# Holding an oily, positively charged surface: a nanobody redesign against a cysteine cluster protein

How does a small binder grip a surface that is part oil and part positive charge? That was the problem posed by our target, a YkgJ family cysteine cluster protein from Clostridia, possibly a single domain of it. The site offered a greasy helical patch, Leu79, Ile81 and Leu82, with Phe120 nearby. Around it sat positive side chains, Arg51, Arg55, Lys85 and Arg129, with Asp125 and Glu95 as negative exceptions. A binder here had to bury oil without bringing in the wrong charge.

The structures and the outcomes in this talk were all computed; nothing was measured.

Target: MAIIEVRPWRVNGKVGYDLVVTSPLATIGDYVRAMGRIENLDIYRSYRSGRGDCRGCPHCCGGRLPLTLRDALGLRDGLQILTGKQLKLRDFITEYCTVQTMGPTLDITLRTDGEGYCIFLSPADHLCRLYPYRPLICRTFYCCPATRRALKLRSAVVNAGEDELVYFWQTGKLPVPRTYLKSLCSPALWQALRGR

Starting nanobody: QVQLVESGGGVVQAGGSLRLSCAASGSIRAIIVMAWYRQAPGNVRRLVAAINPYLNKTNYEDSVRGRFTISRDNAENTVSLQMNSLKPEDTAIYYCNVDFVSEDSGKFANSWGQGTQVTVSS

Numbering ran straight along each chain, not by an antibody scheme. In the starting model, binder Phe108 in CDR3 lay against target Leu79, Leu82, Phe120 and Arg129. Binder Asp99, also in CDR3, hydrogen-bonded to target Ser122 and paired with the charge of target Arg129. In CDR2, binder Asn52 hydrogen-bonded to target Asp125. Each candidate below was built on the best design so far, the incumbent.

1. The first candidate carried two CDR3 swaps, Gly106Asn and Phe108Trp. Gly106 had only grazed target Thr83 and Lys85, while Phe108 filled the oily patch between target Leu79, Leu82, Phe120 and Arg129. Under this pair, binding to the target was predicted to be far worse, and the starting design stayed the incumbent. The model gave no trustworthy placement for either new side chain, so contacts could not explain the drop. Tryptophan is bulkier than phenylalanine and may have been too large for the space, but the two swaps were not separated.

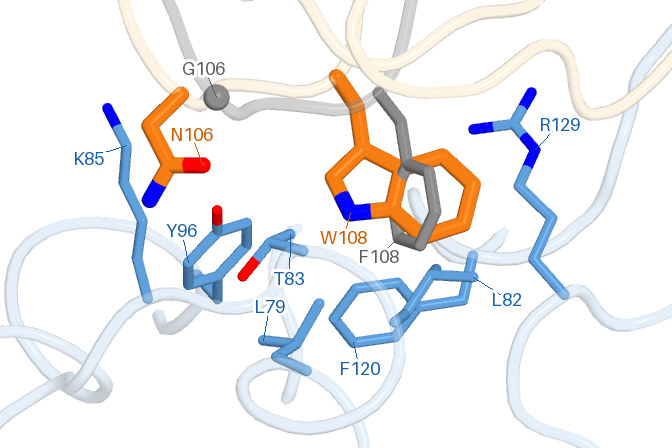
Close-up of Gly106Asn and Phe108Trp, with the old side chains in gray, the new ones in orange and target residues, including Leu79, Leu82, Phe120 and Arg129, in blue. These views use one predicted model apiece and draw its polar contacts as dashes; some don't hold up in repeat predictions, and the text doesn't count them.

2. Next came Ala30Arg in CDR1 with Asn97Thr in CDR3. Ala30 had no steady partner on the target; Asn97 rested against target Ala124. As a result of the two swaps, predicted affinity increased, and this design became the incumbent. Arg30 now hydrogen-bonded to the backbone of target Ile81 and Leu82 and lay against Leu82, whereas Thr97 only brushed Ala124. The longer, polar arginine plausibly helped by reaching backbone that alanine could not, though the pair was judged together.

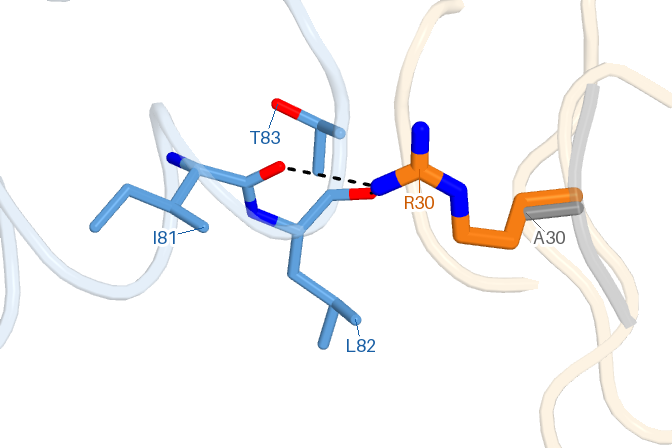
Close-up of Ala30Arg beside target Ile81, Leu82 and Thr83.

3. The third candidate paired Asp99Glu with Phe108Met, both in CDR3. Asp99 held target Ser122 by a hydrogen bond and target Arg129 by a salt bridge; Phe108 still occupied the oily patch. According to the prediction, this variant bound the target far worse than the incumbent, which was kept. No reliable pose emerged, so the new contacts are unknown. Methionine is oily but not aromatic, and glutamate keeps the charge on a longer side chain; either change could have mattered.

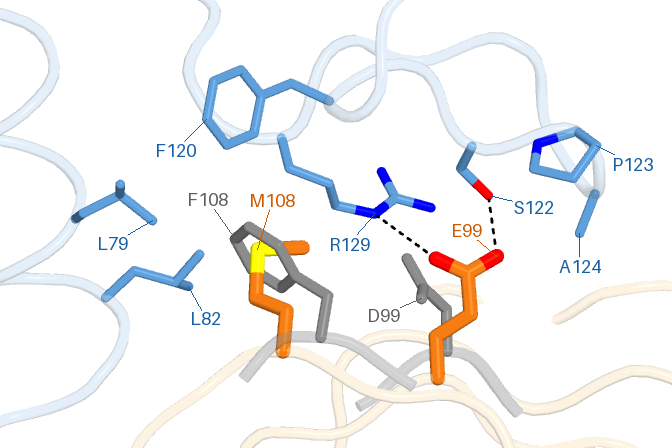
Close-up of Asp99Glu and Phe108Met, with target Leu79, Leu82, Phe120, Ser122 and Arg129 among the residues drawn.

4. Then a single swap, Gly106Arg, in CDR3. Glycine has no side chain, and Gly106 had made only slight contact with target Thr83 and Lys85. With Gly106Arg, binding came out stronger than for the incumbent in the prediction, so the swap was carried forward. Arg106 hydrogen-bonded to the backbone of target Thr83 and Gly84 and lay along Thr83 and Lys85. Nearby, binder Lys107 gained a salt bridge with target Glu95. The new polar reach probably outweighed placing one positive charge near another, at Lys85.

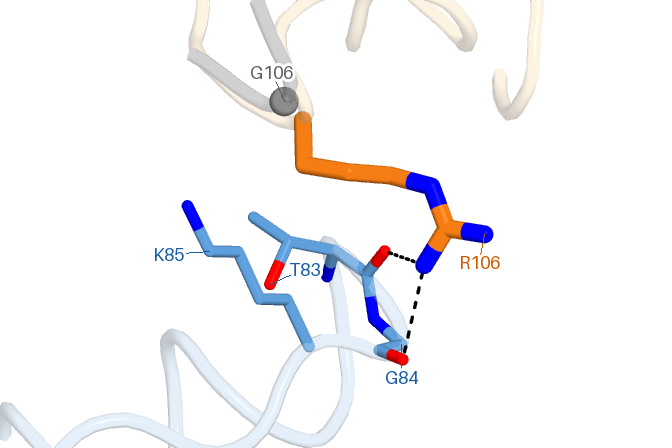
Close-up of Gly106Arg beside target Thr83, Gly84 and Lys85.

5. The following candidate held two conservative-looking CDR3 swaps, Val101Ile and Phe108Tyr. Val101 touched target Thr83, and Phe108 sat in its usual place against target Leu79, Leu82, Phe120 and Arg129. Under these swaps, binding to the target was predicted to be far worse, and the incumbent stood. Again the model offered no dependable pose. Tyrosine adds a polar hydroxyl to phenylalanine's ring, which may suit an oily patch poorly, but the extra bulk of isoleucine could equally have contributed.

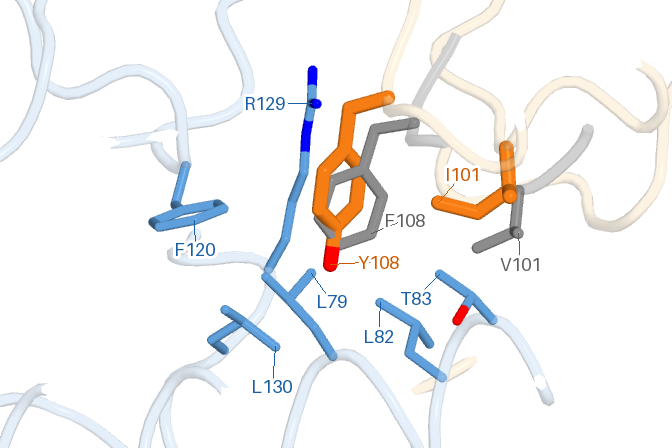
Close-up of Val101Ile and Phe108Tyr, with target Leu79, Leu82, Thr83, Phe120 and Arg129 among the residues drawn.

6. Phe108Arg came with Asn110Tyr, again in CDR3. Phe108 covered the oily patch, while Asn110 rested on target Pro123. As a result of this pair, predicted affinity fell sharply, and the incumbent was retained. Neither new residue could be placed with confidence. An arginine at 108 would trade oil for positive charge close to target Arg129, a likely source of trouble, although the tyrosine's share could not be told from this candidate.

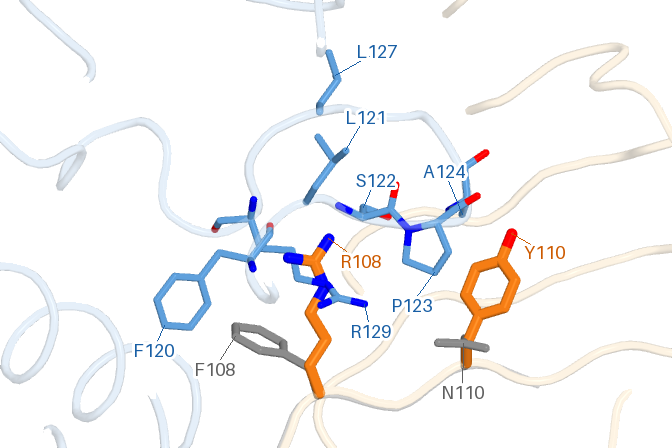
Close-up of Phe108Arg and Asn110Tyr, the variant laid onto the earlier design's pose, with target Phe120, Pro123 and Arg129 among the residues drawn.

7. Attention moved to Val33Trp in CDR1 and Leu55Tyr in CDR2. Val33 lay against target Ala124 and Asp125; Leu55 lay against target Leu127 and Tyr131. According to the prediction, the double variant bound far worse than the incumbent, so neither swap was kept. Trp33 still touched Ala124 but not Asp125, and Tyr55 met Arg55 and Tyr131 instead of Leu127. Elsewhere, hydrogen bonds from binder Tyr37 to the backbone of Pro123 and from binder Asp99 to Ser122 disappeared, as did the Lys107 salt bridge with Glu95. The larger side chains may have disturbed these neighbors.

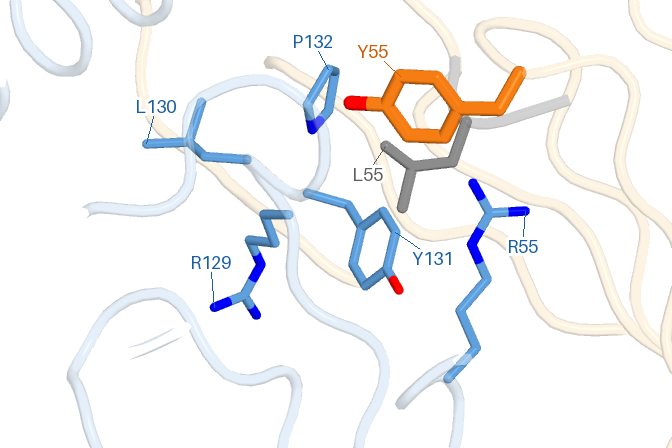
Close-up of Leu55Tyr, the old binder laid onto the new pose, with target Arg55, Arg129 and Tyr131 among the residues drawn.

8. Val33Thr in CDR1 was combined with Asp99Glu in CDR3. Val33 made its contacts with target Ala124 and Asp125, and Asp99 its hydrogen bond to Ser122 and salt bridge with Arg129. With both swaps, predicted binding came out far weaker than for the incumbent, which remained in place. Glu99 actually kept both of those interactions, but Thr33 merely skimmed its surroundings. Binder Tyr37 lost its hydrogen bonds to the backbone of Pro123 and Ala124, and Asn110 lost Pro123. Keeping the negative charge was evidently not enough here, perhaps because the longer glutamate or the more polar threonine disturbed the fit.

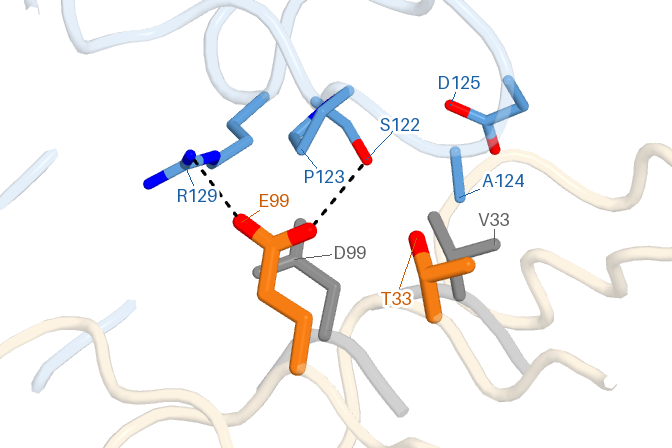
Close-up of Val33Thr and Asp99Glu, with target Ser122, Pro123, Ala124, Asp125 and Arg129.

9. One CDR1 residue changed in the next candidate: Arg30Ile. In the incumbent's model at this stage, Arg30 lay against target Leu82. Under Arg30Ile, binding to the target was predicted to be essentially unaffected, and the incumbent kept its arginine. Ile30 made only faint contact with Leu82, but binder Arg29 gained a hydrogen bond to the Leu82 backbone and binder Lys57 lay against target Arg55. Those gains may have compensated. The result also cautioned against giving Arg30 sole credit for the earlier improvement.

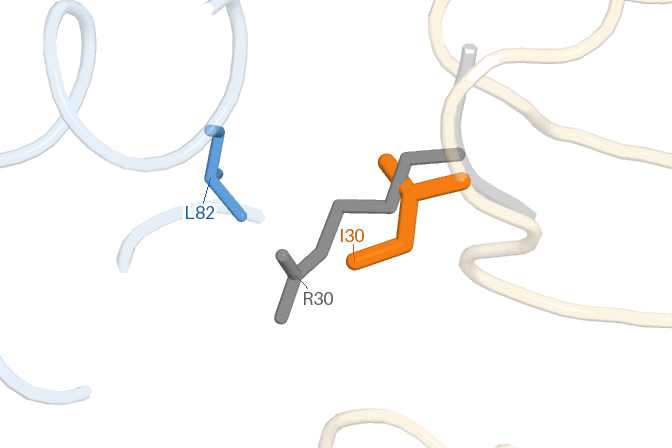
Close-up of Arg30Ile beside target Leu82.

10. Asn52Glu in CDR2 then joined Asp99Pro in CDR3. Asn52 hydrogen-bonded to target Asp125; Asp99 served target Ser122 and Arg129. As a result of these swaps, affinity was predicted to decrease by a wide margin, and the incumbent was unchanged. The model could not settle on a pose. On charge alone, both swaps looked unfavorable: glutamate would bring a negative charge toward Asp125, and proline would give up the one facing Arg129.

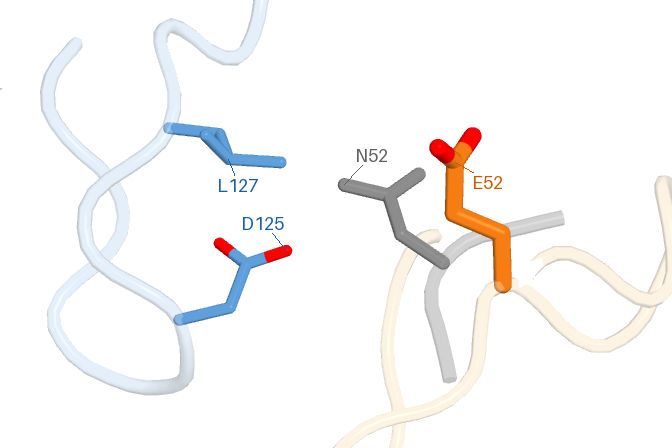
Close-up of Asn52Glu, the variant laid onto the earlier design's pose, with target Asp125 and Leu127.

11. Two aromatic swaps arrived together, Arg29Tyr in CDR1 and Tyr54Trp in CDR2. Arg29 hydrogen-bonded to the backbone of target Thr83 and lay against that residue; Tyr54 touched target Leu82 and Pro132. According to the prediction, this variant bound the target better than the incumbent and replaced it. Tyr29 lay against Thr83 and Gly84. Trp54 covered Ile81 and Leu82 and hydrogen-bonded to the backbone of Arg129. Binder Ile32 and Val101 also gained contact with Leu82. More aromatic surface over an oily helix is a sensible explanation, but the pair shares the credit.

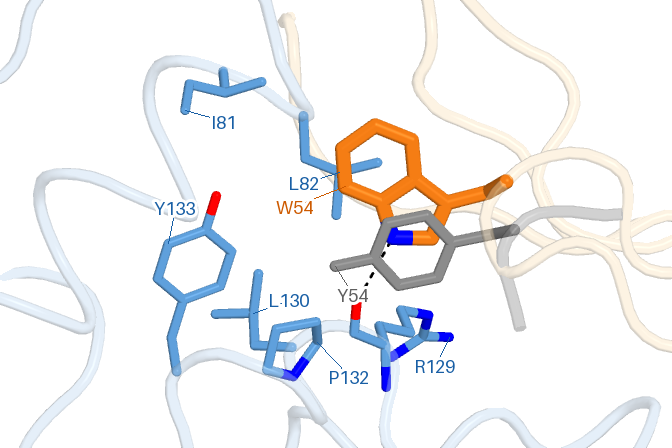
Close-up of Tyr54Trp, with target Ile81, Leu82, Arg129 and Pro132 among the residues drawn.

12. Tyr29Ser in CDR1 was matched with Asn52Met in CDR2. Tyr29 lay on target Thr83 and Gly84, and Asn52 held its hydrogen bond to target Asp125. With this pair, binding came out far weaker than for the incumbent in the prediction, so both old residues stayed. The pose was too uncertain to read contacts from. Serine offers much less surface than tyrosine, and methionine cannot replace asparagine's polar side-chain hydrogen bond; both losses are plausible causes.

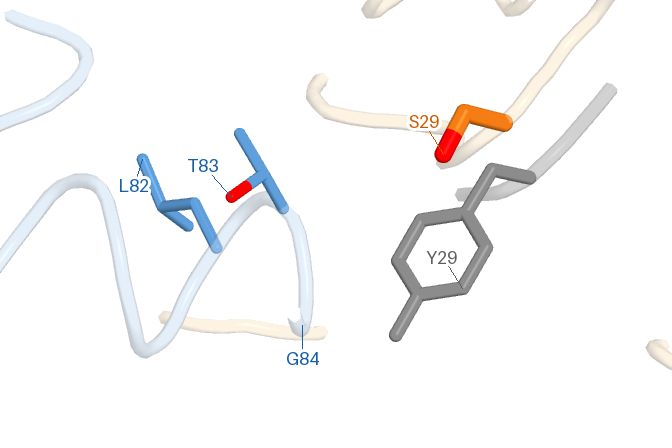
Close-up of Tyr29Ser beside target Leu82, Thr83 and Gly84.

13. The same two positions changed again, now as Tyr29Asn and Asn52Lys. The old contacts were those just described: Tyr29 on target Thr83 and Gly84, Asn52 to Asp125. Under these swaps, binding to the target was predicted to be far worse, and the incumbent held. Lys52 did form a salt bridge with Asp125, yet the whole pose shifted. Asn29 barely reached Thr83, and binder Trp54 lost Ile81 and its hydrogen bond to the Arg129 backbone. One attractive charge pair apparently could not repay those losses.

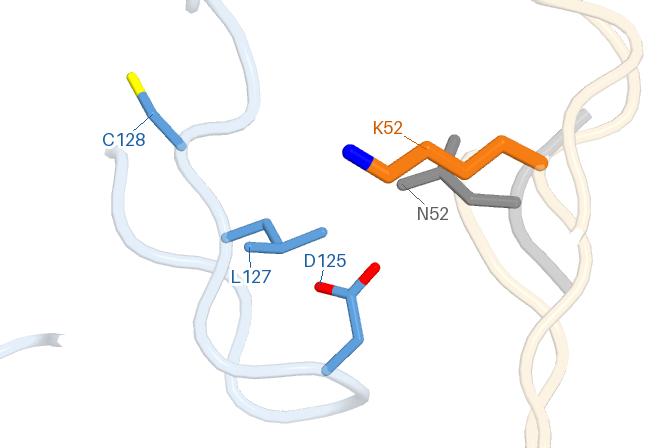
Close-up of Asn52Lys beside target Asp125, Leu127 and Cys128.

14. Phe108Arg returned, this time alone. Phe108 still lay against target Leu79, Leu82, Phe120 and Arg129. As a result of this single swap, predicted affinity dropped sharply, and phenylalanine stayed in the incumbent. No firm pose was available, but the swap was now isolated: arginine at 108 was enough for a large predicted loss. Putting a positive charge in an oily spot beside Arg129 is the likely reason.

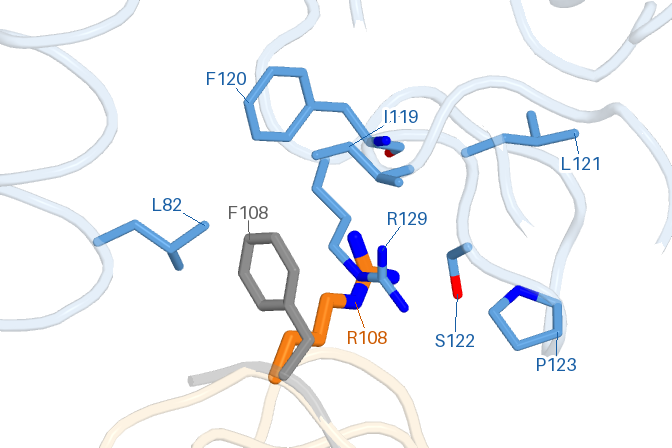
Close-up of Phe108Arg, the variant laid onto the earlier design's pose, with target Leu82, Phe120 and Arg129 among the residues drawn.

15. Asp99Tyr, also a lone CDR3 swap, replaced the residue that hydrogen-bonded to target Ser122 and formed the salt bridge with target Arg129. According to the prediction, the variant bound far worse than the incumbent, which therefore kept its aspartate. The new side chain had no dependable placement. Tyrosine is bulkier and lacks the negative charge that had faced Arg129, which probably accounts for at least part of the loss.

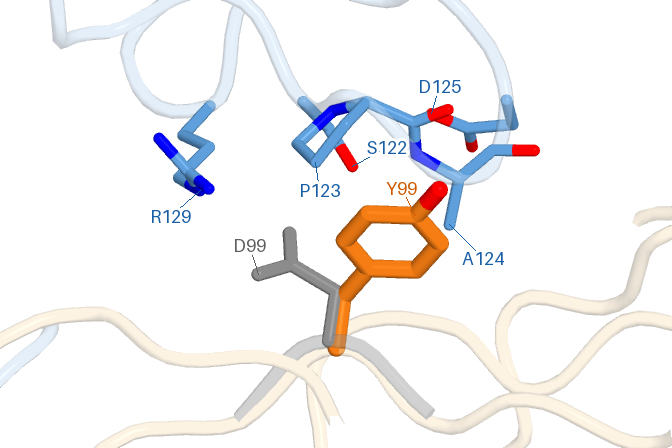
Close-up of Asp99Tyr, the variant laid onto the earlier design's pose, with target Ser122, Asp125 and Arg129 among the residues drawn.

That closed the series. The overall best was the incumbent from the eleventh candidate, carrying Arg29Tyr, Ala30Arg, Tyr54Trp, Asn97Thr and Gly106Arg. It was predicted to bind far better than the starting design.

Best design: QVQLVESGGGVVQAGGSLRLSCAASGSIYRIIVMAWYRQAPGNVRRLVAAINPWLNKTNYEDSVRGRFTISRDNAENTVSLQMNSLKPEDTAIYYCTVDFVSEDSRKFANSWGQGTQVTVSS

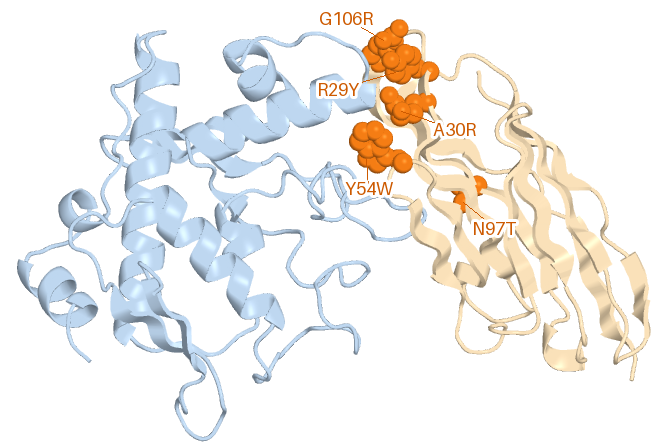
The whole final complex, with the target in pale blue, the binder in pale orange and the side chains that differ from the start as orange spheres.

So what did this target want from a binder? The predictions favored phenylalanine at binder position 108, against the oily patch. Arginine alone was strongly unfavorable there; tryptophan, methionine and tyrosine also went with large losses, but always beside another swap. At 99 they favored aspartate, facing Arg129 and Ser122. Tyrosine alone was costly, while glutamate and proline were tested only in pairs.

Arginine at 106 had the clearest support among the gains, since it was tested alone and reached the backbone of Thr83 and Gly84. Aromatic residues at 29 and 54 were favored as a pair over Thr83, Gly84, Ile81 and Leu82. Position 30 looked tolerant, with arginine and isoleucine about equal.

Asparagine at 52, opposite Asp125, was worth keeping: glutamate, methionine and lysine all appeared in much weaker candidates, though never alone. Small, oily valine at 33 deserved the same provisional respect. The predictions advised against positive charge in the oily patch, against losing the negative charge opposite Arg129, and against trusting one new salt bridge to rescue a disturbed fit.